User: The target is the luciferase domain-containing protein, and the stretch modelled may be only one domain of it: MLLESLRQELLSWNGVSEHPHRFGGVEFRYKNKELGHLHGENLVDFPFPKLVRDELIQARLADPHHVLPNSGWVSFWIKGEQDIPHLLKLFKMQYDRITKK
The starting binder is an antibody Fv, given as heavy then light variable domain: VH: QVQLVQSGAEVKKPGSSVKVSCKASGGSLTYDTISWVRQAPGQGLEWMGGIYPFFDKTNYAQKFQGRVTITADESTSTAYMELSSLRSEDTAVYYCARTTIDINSDSSPSTRGFDIWGQGTTVTVSS VL: QSALTQPASVSASPGQSITISCTGTSSDVGLLNSVSWYQQHPGKAPKLLIFDVSKRHSGVSHRFSGSKSGNTASLTISGLQAEDEADYYCASATSALGWVFGTGTKVTVL

In silico complex, binder last:
Amino acid sequence: MLLESLRQELLSWNGVSEHPHRFGGVEFRYKNKELGHLHGENLVDFPFPKLVRDELIQARLADPHHVLPNSGWVSFWIKGEQDIPHLLKLFKMQYDRITKK
Amino acid sequence: QVQLVQSGAEVKKPGSSVKVSCKASGGSLTYDTISWVRQAPGQGLEWMGGIYPFFDKTNYAQKFQGRVTITADESTSTAYMELSSLRSEDTAVYYCARTTIDINSDSSPSTRGFDIWGQGTTVTVSS
Amino acid sequence: QSALTQPASVSASPGQSITISCTGTSSDVGLLNSVSWYQQHPGKAPKLLIFDVSKRHSGVSHRFSGSKSGNTASLTISGLQAEDEADYYCASATSALGWVFGTGTKVTVL
Repeated sequence: MLLESLRQELLSWNGVSEHPHRFGGVEFRYKNKELGHLHGENLVDFPFPKLVRDELIQARLADPHHVLPNSGWVSFWIKGEQDIPHLLKLFKMQYDRITKK
Repeated sequence: QVQLVQSGAEVKKPGSSVKVSCKASGGSLTYDTISWVRQAPGQGLEWMGGIYPFFDKTNYAQKFQGRVTITADESTSTAYMELSSLRSEDTAVYYCARTTIDINSDSSPSTRGFDIWGQGTTVTVSS
Repeated sequence: QSALTQPASVSASPGQSITISCTGTSSDVGLLNSVSWYQQHPGKAPKLLIFDVSKRHSGVSHRFSGSKSGNTASLTISGLQAEDEADYYCASATSALGWVFGTGTKVTVL
């Protein structure tokens, strides 16, 4: 239920597809490049450049990655449906980064 | 290139509110922030707060928390700052200014500072 | 969260070099994240000179340089010229939405 509206929107974006991820997760890609992935219904991880990750964390728009704190990865812990618009913005930023020149 | 154009000067009575606009022209502000910085006569620069329009995320300096509201309208590329419960010490020039996040570069380790400033809006609060 | 401390004024003769200090006095918005410097002539909006401690903004003279040591950032103006007479501000940020300005320094060219 929570994830369905997120999935529907992401899959509507040009070139975006859904794939299995480790440990029963789901990842979204633009062609062959990962936008981000889900662990269950409560955690999303995003692979940003470290400098973009630093800004997002410092502005409190995302959390440090729980396993790889020195990487460009960020985490976002989902508390409920009210977080879906913000998650879509994080995916959109990643999409713009990957698709634009 | 990108320019920030602010609304005109205002004269206000104590206890009222003022809303200043800051319109971007000549480019997109998608991943930029807009901050508001004021300067009372003969005084220094004072950061009031700012907004990330893309994320609809705001933050305010502690001094202005509860009196300032910063908003943006992405469809018109315009940011707004509203200051309420005006007093004579709020007489100042109010600037909007931009910073940007380079979402495509891994060589820039921090924010780039306020590289574009509006022309300033004089707000005078008098009885 | 106090303003960053700058000297109130600095003066020197044309051709000399001056250095303006900027010292953090508190925690989260101190100089550890980023430092930028601004020049302001009377009646004008501030102009960005230096960002990221030491990087010159496009079109800024190489006479302006920035550095940092500990909690203190410095702006150096070499070969001082009459048009350098202005107010100078440092600023520090923890993010694009977390800023504090210095107290400002009036530079007088004698």
Everything discussed here is computed, not measured: the structures are models, and each change in binding reflects how favorably a structure prediction model rates that variant's interface.

User: Numbering each chain sequentially from its first residue, the first round substitutes heavy P109S, in CDR-H3. The model finds no reliable pose for the starting design, so P109 has no dependable contacts to describe. Tighter or looser binding after P109S?

Model: Tighter, by a large predicted margin, so P109S is carried forward as the running best. The model now settles on a pose, with heavy S109 only grazing the target's L51. So slight a contact can't account for the gain. A likelier reason is that proline stiffens a backbone and serine frees it, which may let the loop adopt a shape that fits.

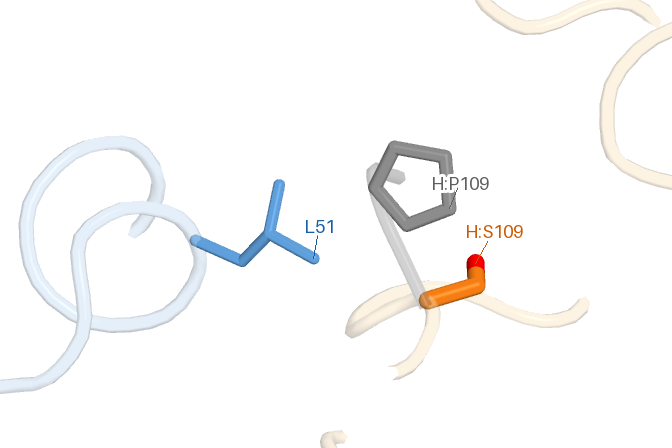
Heavy P109S, with the new serine in orange, the old proline in gray and the target's L51 in blue. Each close-up shows one of several predicted models, with close polar atoms joined by dashes; the text goes by what most predictions agree on, which may be fewer bonds.

User: Next is heavy F55S, in CDR-H2. F55 sits among the target's L56, L61, H86, K89, L90 and M93. What's the binding verdict on F55S?

Model: Unfavorable: much weaker binding is predicted, and the running best keeps F55. With serine there, the model loses its reliable pose altogether. Serine is small and polar, so it probably can't replace the broad hydrophobic contact that the phenyl ring makes with L56, L61, L90 and M93.

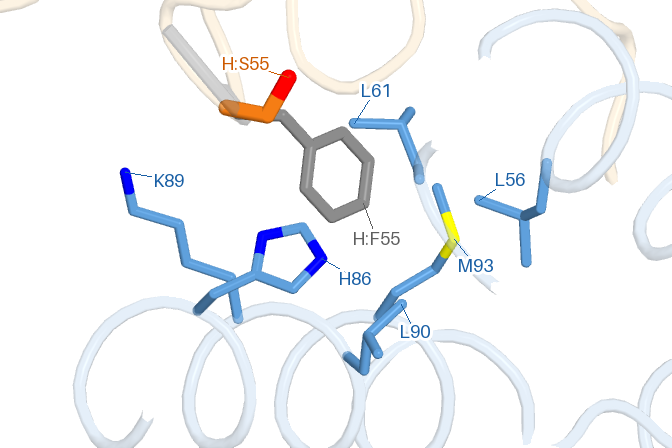
Heavy F55S, laid onto the earlier design's pose, with the target's L56, L61, H86, K89, L90 and M93.

User: Back in CDR-H3, the substitution is heavy I101Y. I101 rests against the target's E55. Is binding to the target preserved in the I101Y variant?

Model: No, it's predicted to be reduced, so I101 stays. Y101 still meets E55 and adds contact with the target's L51, so the tally of neighbors doesn't explain the loss. Perhaps the larger, more polar side chain fits this spot less well than a compact aliphatic one.

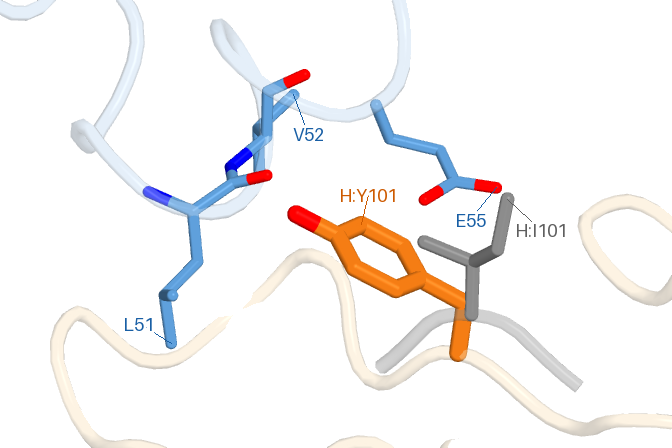
Heavy I101Y, with the target's L51, V52 and E55.

User: Heavy S108D puts a negative charge further along CDR-H3, where S108 has only marginal contact with the target's L51. Could S108D weaken the interaction with the target?

Model: Unlikely; predicted binding stays about the same, and the running best is unchanged. D108 touches L51 as lightly as serine does. The side chain probably sits too far out at the edge for its charge to matter much.

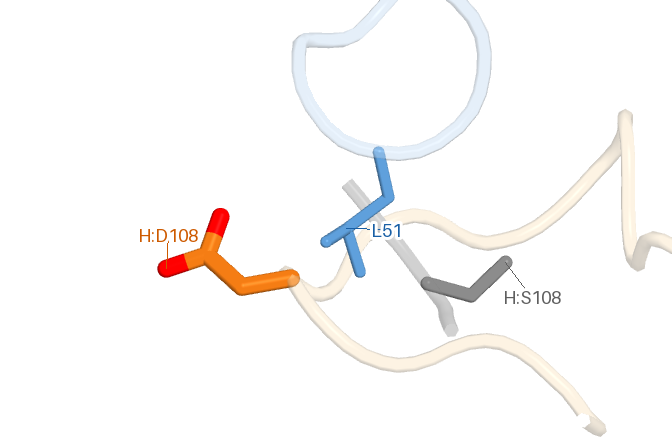
Heavy S108D, with the old binder laid onto the new pose, near the target's L51.

User: The same position can be tested with a hydrophobic residue: heavy S108M, again starting from a serine that just reaches L51. True or false: relative to the running best, S108M would favor binding to the target.

Model: False; predicted binding is essentially unaffected, and S108 stays. The longer, greasier methionine gains no more than a glancing contact with L51. Since a charged and a hydrophobic residue both leave the prediction level, position 108 looks tolerant.

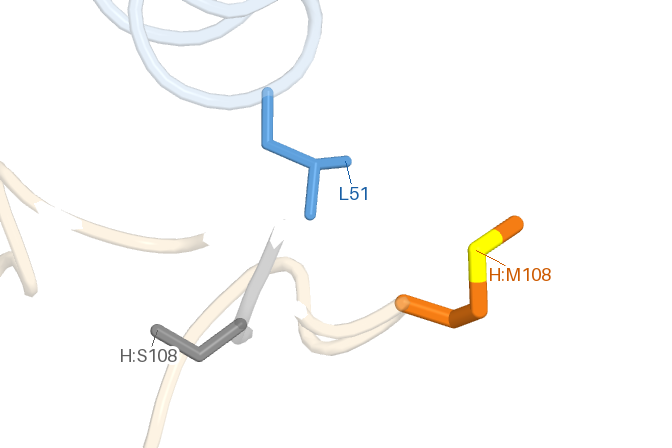
Heavy S108M, with the old binder laid onto the new pose, near the target's L51.

User: Heavy S105D is the next round. S105, also in CDR-H3, has a faint contact with the target's P49. Tighter or looser binding after S105D?

Model: Neither, really: the prediction is about level, and the running best keeps S105. There is a trade underneath. D105 forms a salt bridge with the target's R97, as opposite charges can, but the backbone hydrogen bond from light A96 to the target's E55 disappears. The two changes may roughly cancel.

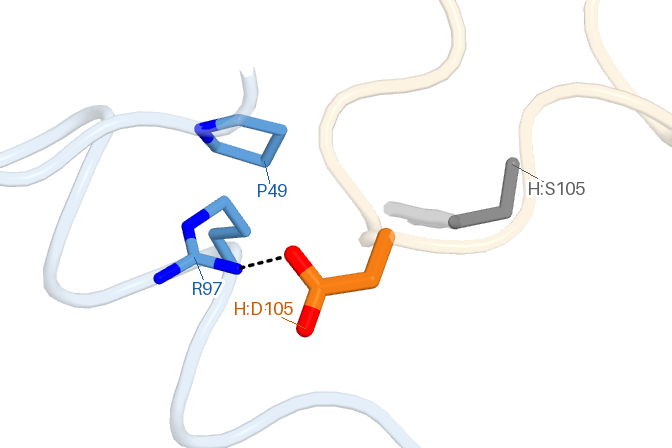
Heavy S105D, with the target's P49 and R97.

User: Return to CDR-H2 for heavy F55E. In the running best, F55 still lies against L56, L61, H86, K89, L90 and M93. With a lysine among those neighbors, what's the binding verdict on F55E?

Model: Unfavorable: binding is predicted to be far weaker, and F55 stays. Again the model finds no dependable pose. Being near K89 evidently doesn't rescue the glutamate, probably because a charged side chain is a poor substitute for an aromatic ring among so many hydrophobic neighbors.

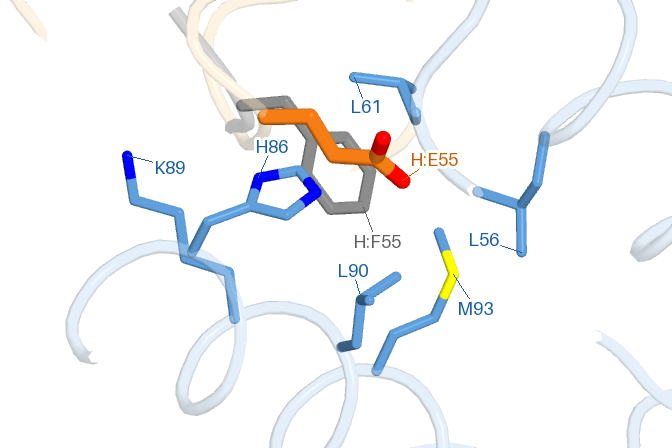
Heavy F55E, laid onto the earlier design's pose, with the target's L56, L61, H86, K89, L90 and M93.

User: Now the light chain: S95G, in CDR-L3. S95 lies against the target's Q58. Is binding to the target preserved in the S95G variant?

Model: Yes, essentially preserved in the prediction, though without a gain, so S95 stays. G95 keeps only a trace of the Q58 contact, as expected when a side chain is removed. Next to it, light A96 exchanges its backbone hydrogen bond to E55 for a backbone-to-backbone one with Q58, and also meets the target's R60. Those gains may offset the losses.

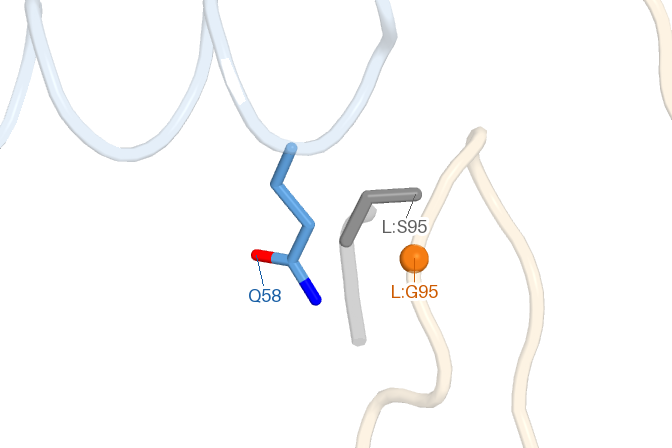
Light S95G, with the old binder laid onto the new pose, near the target's Q58.

User: Heavy I101 comes up again, this time as I101L. The isoleucine rests against E55. Could I101L weaken the interaction with the target?

Model: Unlikely; the prediction is that it strengthens it, by a plain margin, and I101L joins the running best. L101 still contacts E55, so the listed contacts don't show where the gain comes from. Leucine is the same size as isoleucine and just as hydrophobic but branches differently, so a subtle difference in fit is a reasonable guess.

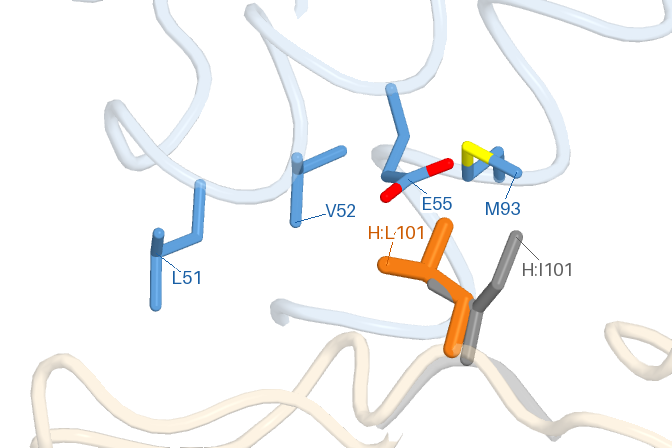
Heavy I101L, with the target's L51, V52, E55 and M93.

User: Two residues along is heavy I103D. I103 nestles against the target's M93, D96 and R97. True or false: relative to the running best, I103D would favor binding to the target.

Model: False; it is predicted to disfavor binding strongly, and I103 stays. The reliable pose is gone. Aspartate gives up the hydrophobic contact with M93 and brings a negative charge toward D96, which is itself negative. R97 nearby apparently doesn't make up for that.

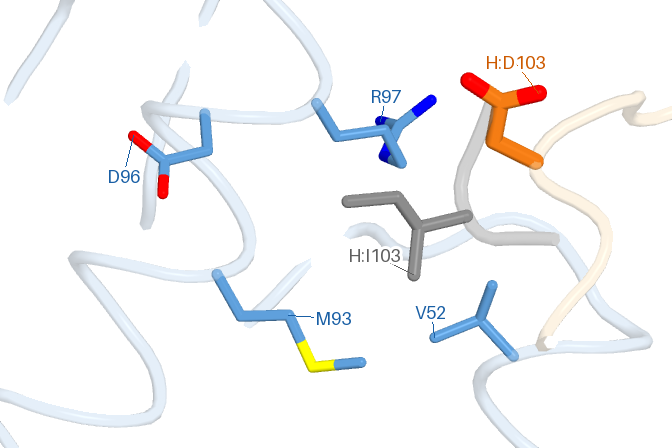
Heavy I103D, with the target's V52, M93, D96 and R97.

User: Heavy F55Y is a gentler test of CDR-H2, since it keeps the ring and adds a hydroxyl. F55 has the same six neighbors as before: L56, L61, H86, K89, L90 and M93. Tighter or looser binding after F55Y?

Model: Looser, and by a large predicted margin, so F55 stays. Even this close relative leaves the model without a trustworthy pose. The site seems to want a purely hydrophobic ring, perhaps because the added hydroxyl is poorly accommodated there.

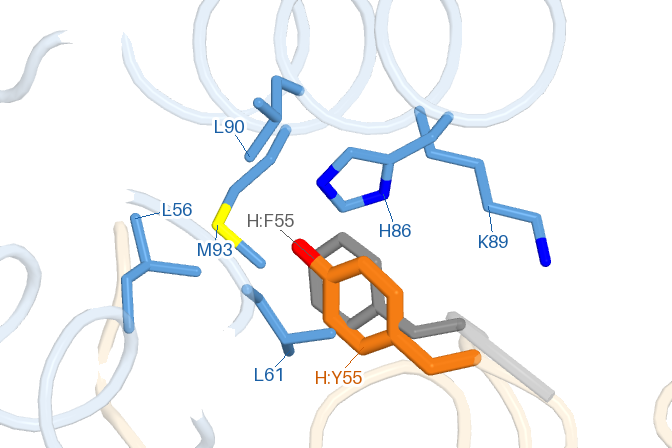
Heavy F55Y, with the target's L56, L61, H86, K89, L90 and M93.

User: Heavy T99A is at the start of CDR-H3, where T99 has no lasting contact with the target. What's the binding verdict on T99A?

Model: Favorable: stronger binding is predicted, by a plain margin, and T99A joins P109S and I101L in the running best. A99 doesn't touch the target either, so any effect must be indirect. Elsewhere, light S95 gains contact with the target's A59, while heavy Y31 loses its packing against D96. Those shifts don't clearly explain the improvement.

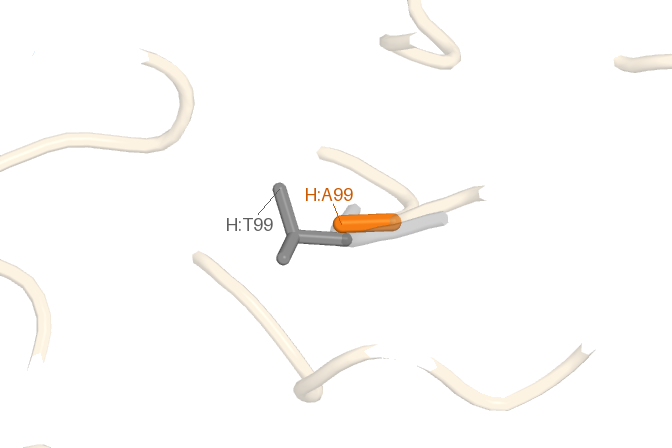
Heavy T99A, with no target residue close enough to be drawn.

User: On the light chain, A96I enlarges a small residue in CDR-L3. A96 makes a backbone hydrogen bond to the target's E55. Is binding to the target preserved in the A96I variant?

Model: No, it's predicted to be reduced, and A96 stays. I96 has only slight contact with E55 and no longer makes the backbone hydrogen bond. Heavy Y52 also loses its hydrogen bond and packing with E55, though heavy Y31 regains contact with D96. The bulkier side chain probably crowds the area around E55.

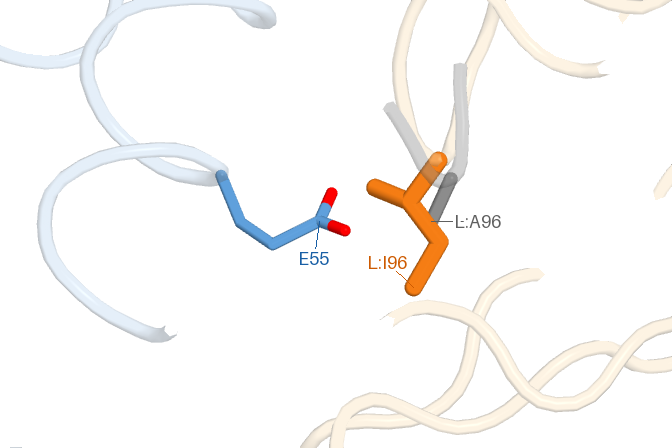
Light A96I, with the target's E55.

User: Heavy N104W places a large aromatic in CDR-H3, where N104 has slight contact with the target's V52 and R97. Could N104W weaken the interaction with the target?

Model: Yes, it likely weakens it, according to the prediction, so N104 stays. That happens despite a richer set of contacts: W104 hydrogen-bonds to the backbone of D96 and lies against R97, K100 and K101, and heavy Y31 meets D96 again. In exchange, heavy I103 loses its contact with D96. Tryptophan's bulk may disturb its neighbors, but the contacts alone don't settle it.

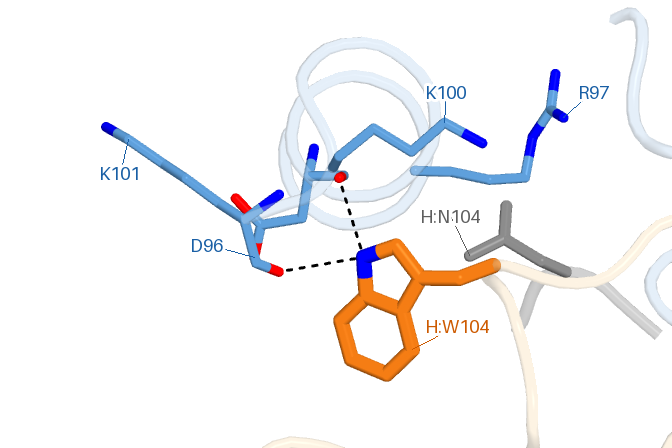
Heavy N104W, with the target's D96, R97, K100 and K101.

User: Heavy S105D gets a second test, now alongside L101 and A99. In this running best, S105 lightly touches P49, L51 and V52. True or false: relative to the running best, S105D would favor binding to the target.

Model: False; it would disfavor binding, with a large predicted drop, and S105 stays. This time D105 has no lasting target contact, so the salt bridge with R97 seen earlier is absent, and heavy Y52 loses its hydrogen bond to E55. The same substitution was neutral before, so its effect seems to depend on the surrounding loop.

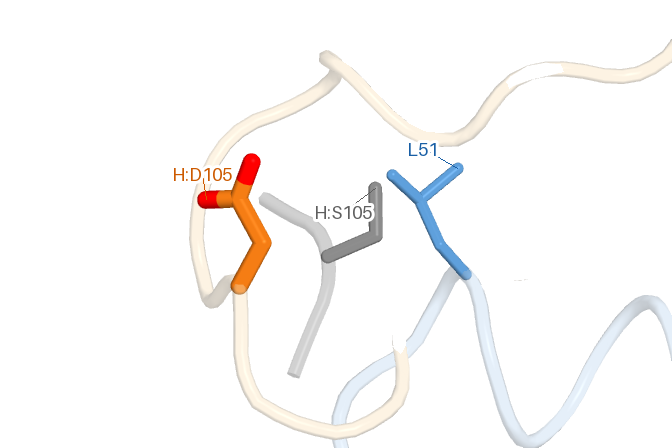
Heavy S105D in the later background, with the target's L51.

User: Heavy S110P puts a proline next to S109. S110 only brushes the target's L51 and E55. Tighter or looser binding after S110P?

Model: Looser, in the prediction, so S110 stays. P110 sits more firmly against L51, and heavy Y31 gains contact with D96, yet neither rescues the result. Proline restricts the backbone, so it may hold this part of the loop in a less suitable shape.

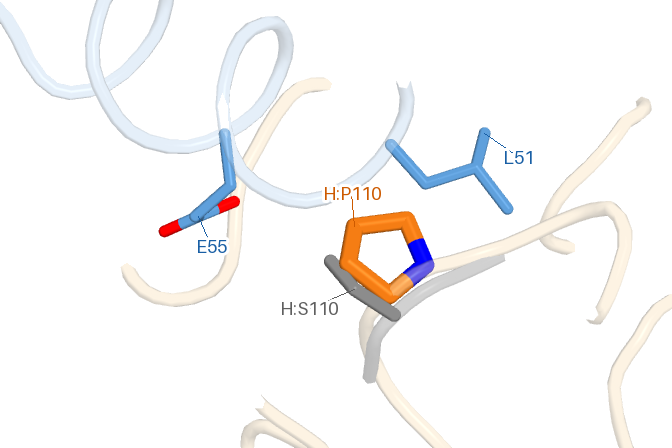
Heavy S110P, with the target's L51 and E55.

User: Heavy L101Y brings tyrosine back to position 101, now replacing a leucine that rests against E55. What's the binding verdict on L101Y?

Model: Unfavorable: much weaker binding is predicted, and L101 stays. Y101 touches both E55 and M93, and there are gains elsewhere: heavy Y31 meets D96, heavy D56 forms a salt bridge with K89, and heavy S110 reaches E55. But heavy Y52 loses its hydrogen bond and packing with E55. Tyrosine's extra bulk may displace that neighbor.

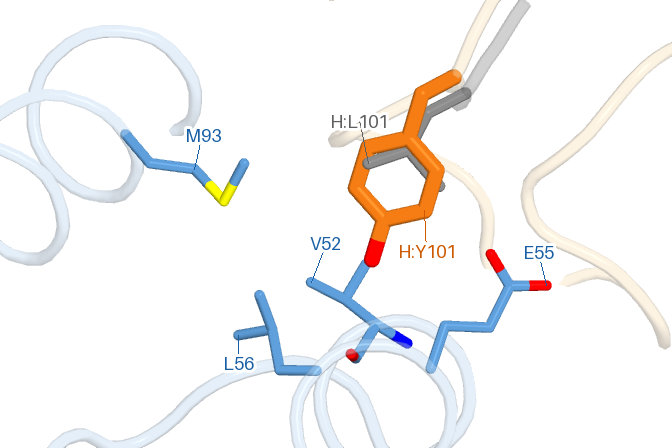
Heavy L101Y, with the target's V52, E55, L56 and M93.

User: Which design is the best overall, then?

Model: The starting antibody with three heavy-chain substitutions, P109S, I101L and T99A, each of which improved the prediction when added. It is predicted to bind far better than the start, though confidence in the modelled interface is only moderate: VH: QVQLVQSGAEVKKPGSSVKVSCKASGGSLTYDTISWVRQAPGQGLEWMGGIYPFFDKTNYAQKFQGRVTITADESTSTAYMELSSLRSEDTAVYYCARATLDINSDSSSSTRGFDIWGQGTTVTVSS VL: QSALTQPASVSASPGQSITISCTGTSSDVGLLNSVSWYQQHPGKAPKLLIFDVSKRHSGVSHRFSGSKSGNTASLTISGLQAEDEADYYCASATSALGWVFGTGTKVTVL

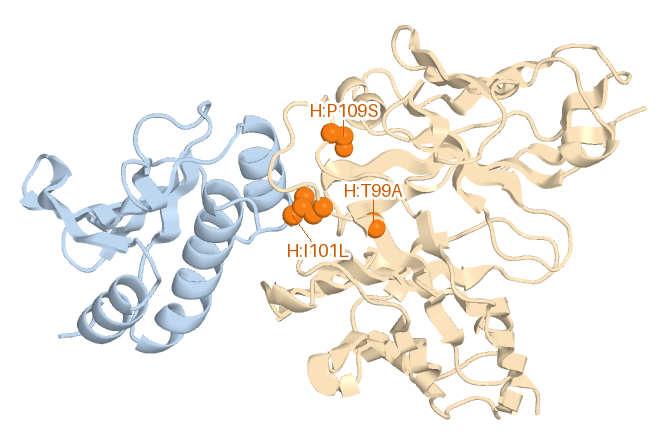
The whole final complex, with the target in pale blue, the binder in pale orange and the side chains that differ from the start as orange spheres.

User: What does this target want from a binder?

Model: Above all, the predictions favor a phenylalanine at heavy 55, set against L61, H86, K89 and M93. Serine, glutamate and even tyrosine all fail badly there, so polar or charged replacements are best avoided. Heavy 103 also appears to need a hydrophobic residue: isoleucine meets M93, D96 and R97, while aspartate, the only alternative tried, is heavily penalized.

At heavy 101, beside E55, the predictions favor leucine over isoleucine, and tyrosine does poorly against either. On the light chain, a small residue suits position 96, where the backbone hydrogen-bonds to E55, and isoleucine is worse. Light 95 tolerates serine or glycine.

The rest of CDR-H3 seems to act more through its shape than through direct contact. Serine is preferred to proline at 109 and 110, and alanine to threonine at 99, though the contacts don't explain that last gain. Position 108 is permissive, a bulky tryptophan at 104 is disfavored, and aspartate at 105 ranges from neutral to harmful depending on the background.

Other modelled contacts look worth keeping, though none was varied: heavy Y31 hydrogen-bonds to D96, heavy Y52 hydrogen-bonds to E55, heavy F54 lies against K89 and K92, and heavy K57 against R60 and L61. Finally, extra contacts are no guarantee: N104W and L101Y both gain some and are still predicted to bind less well.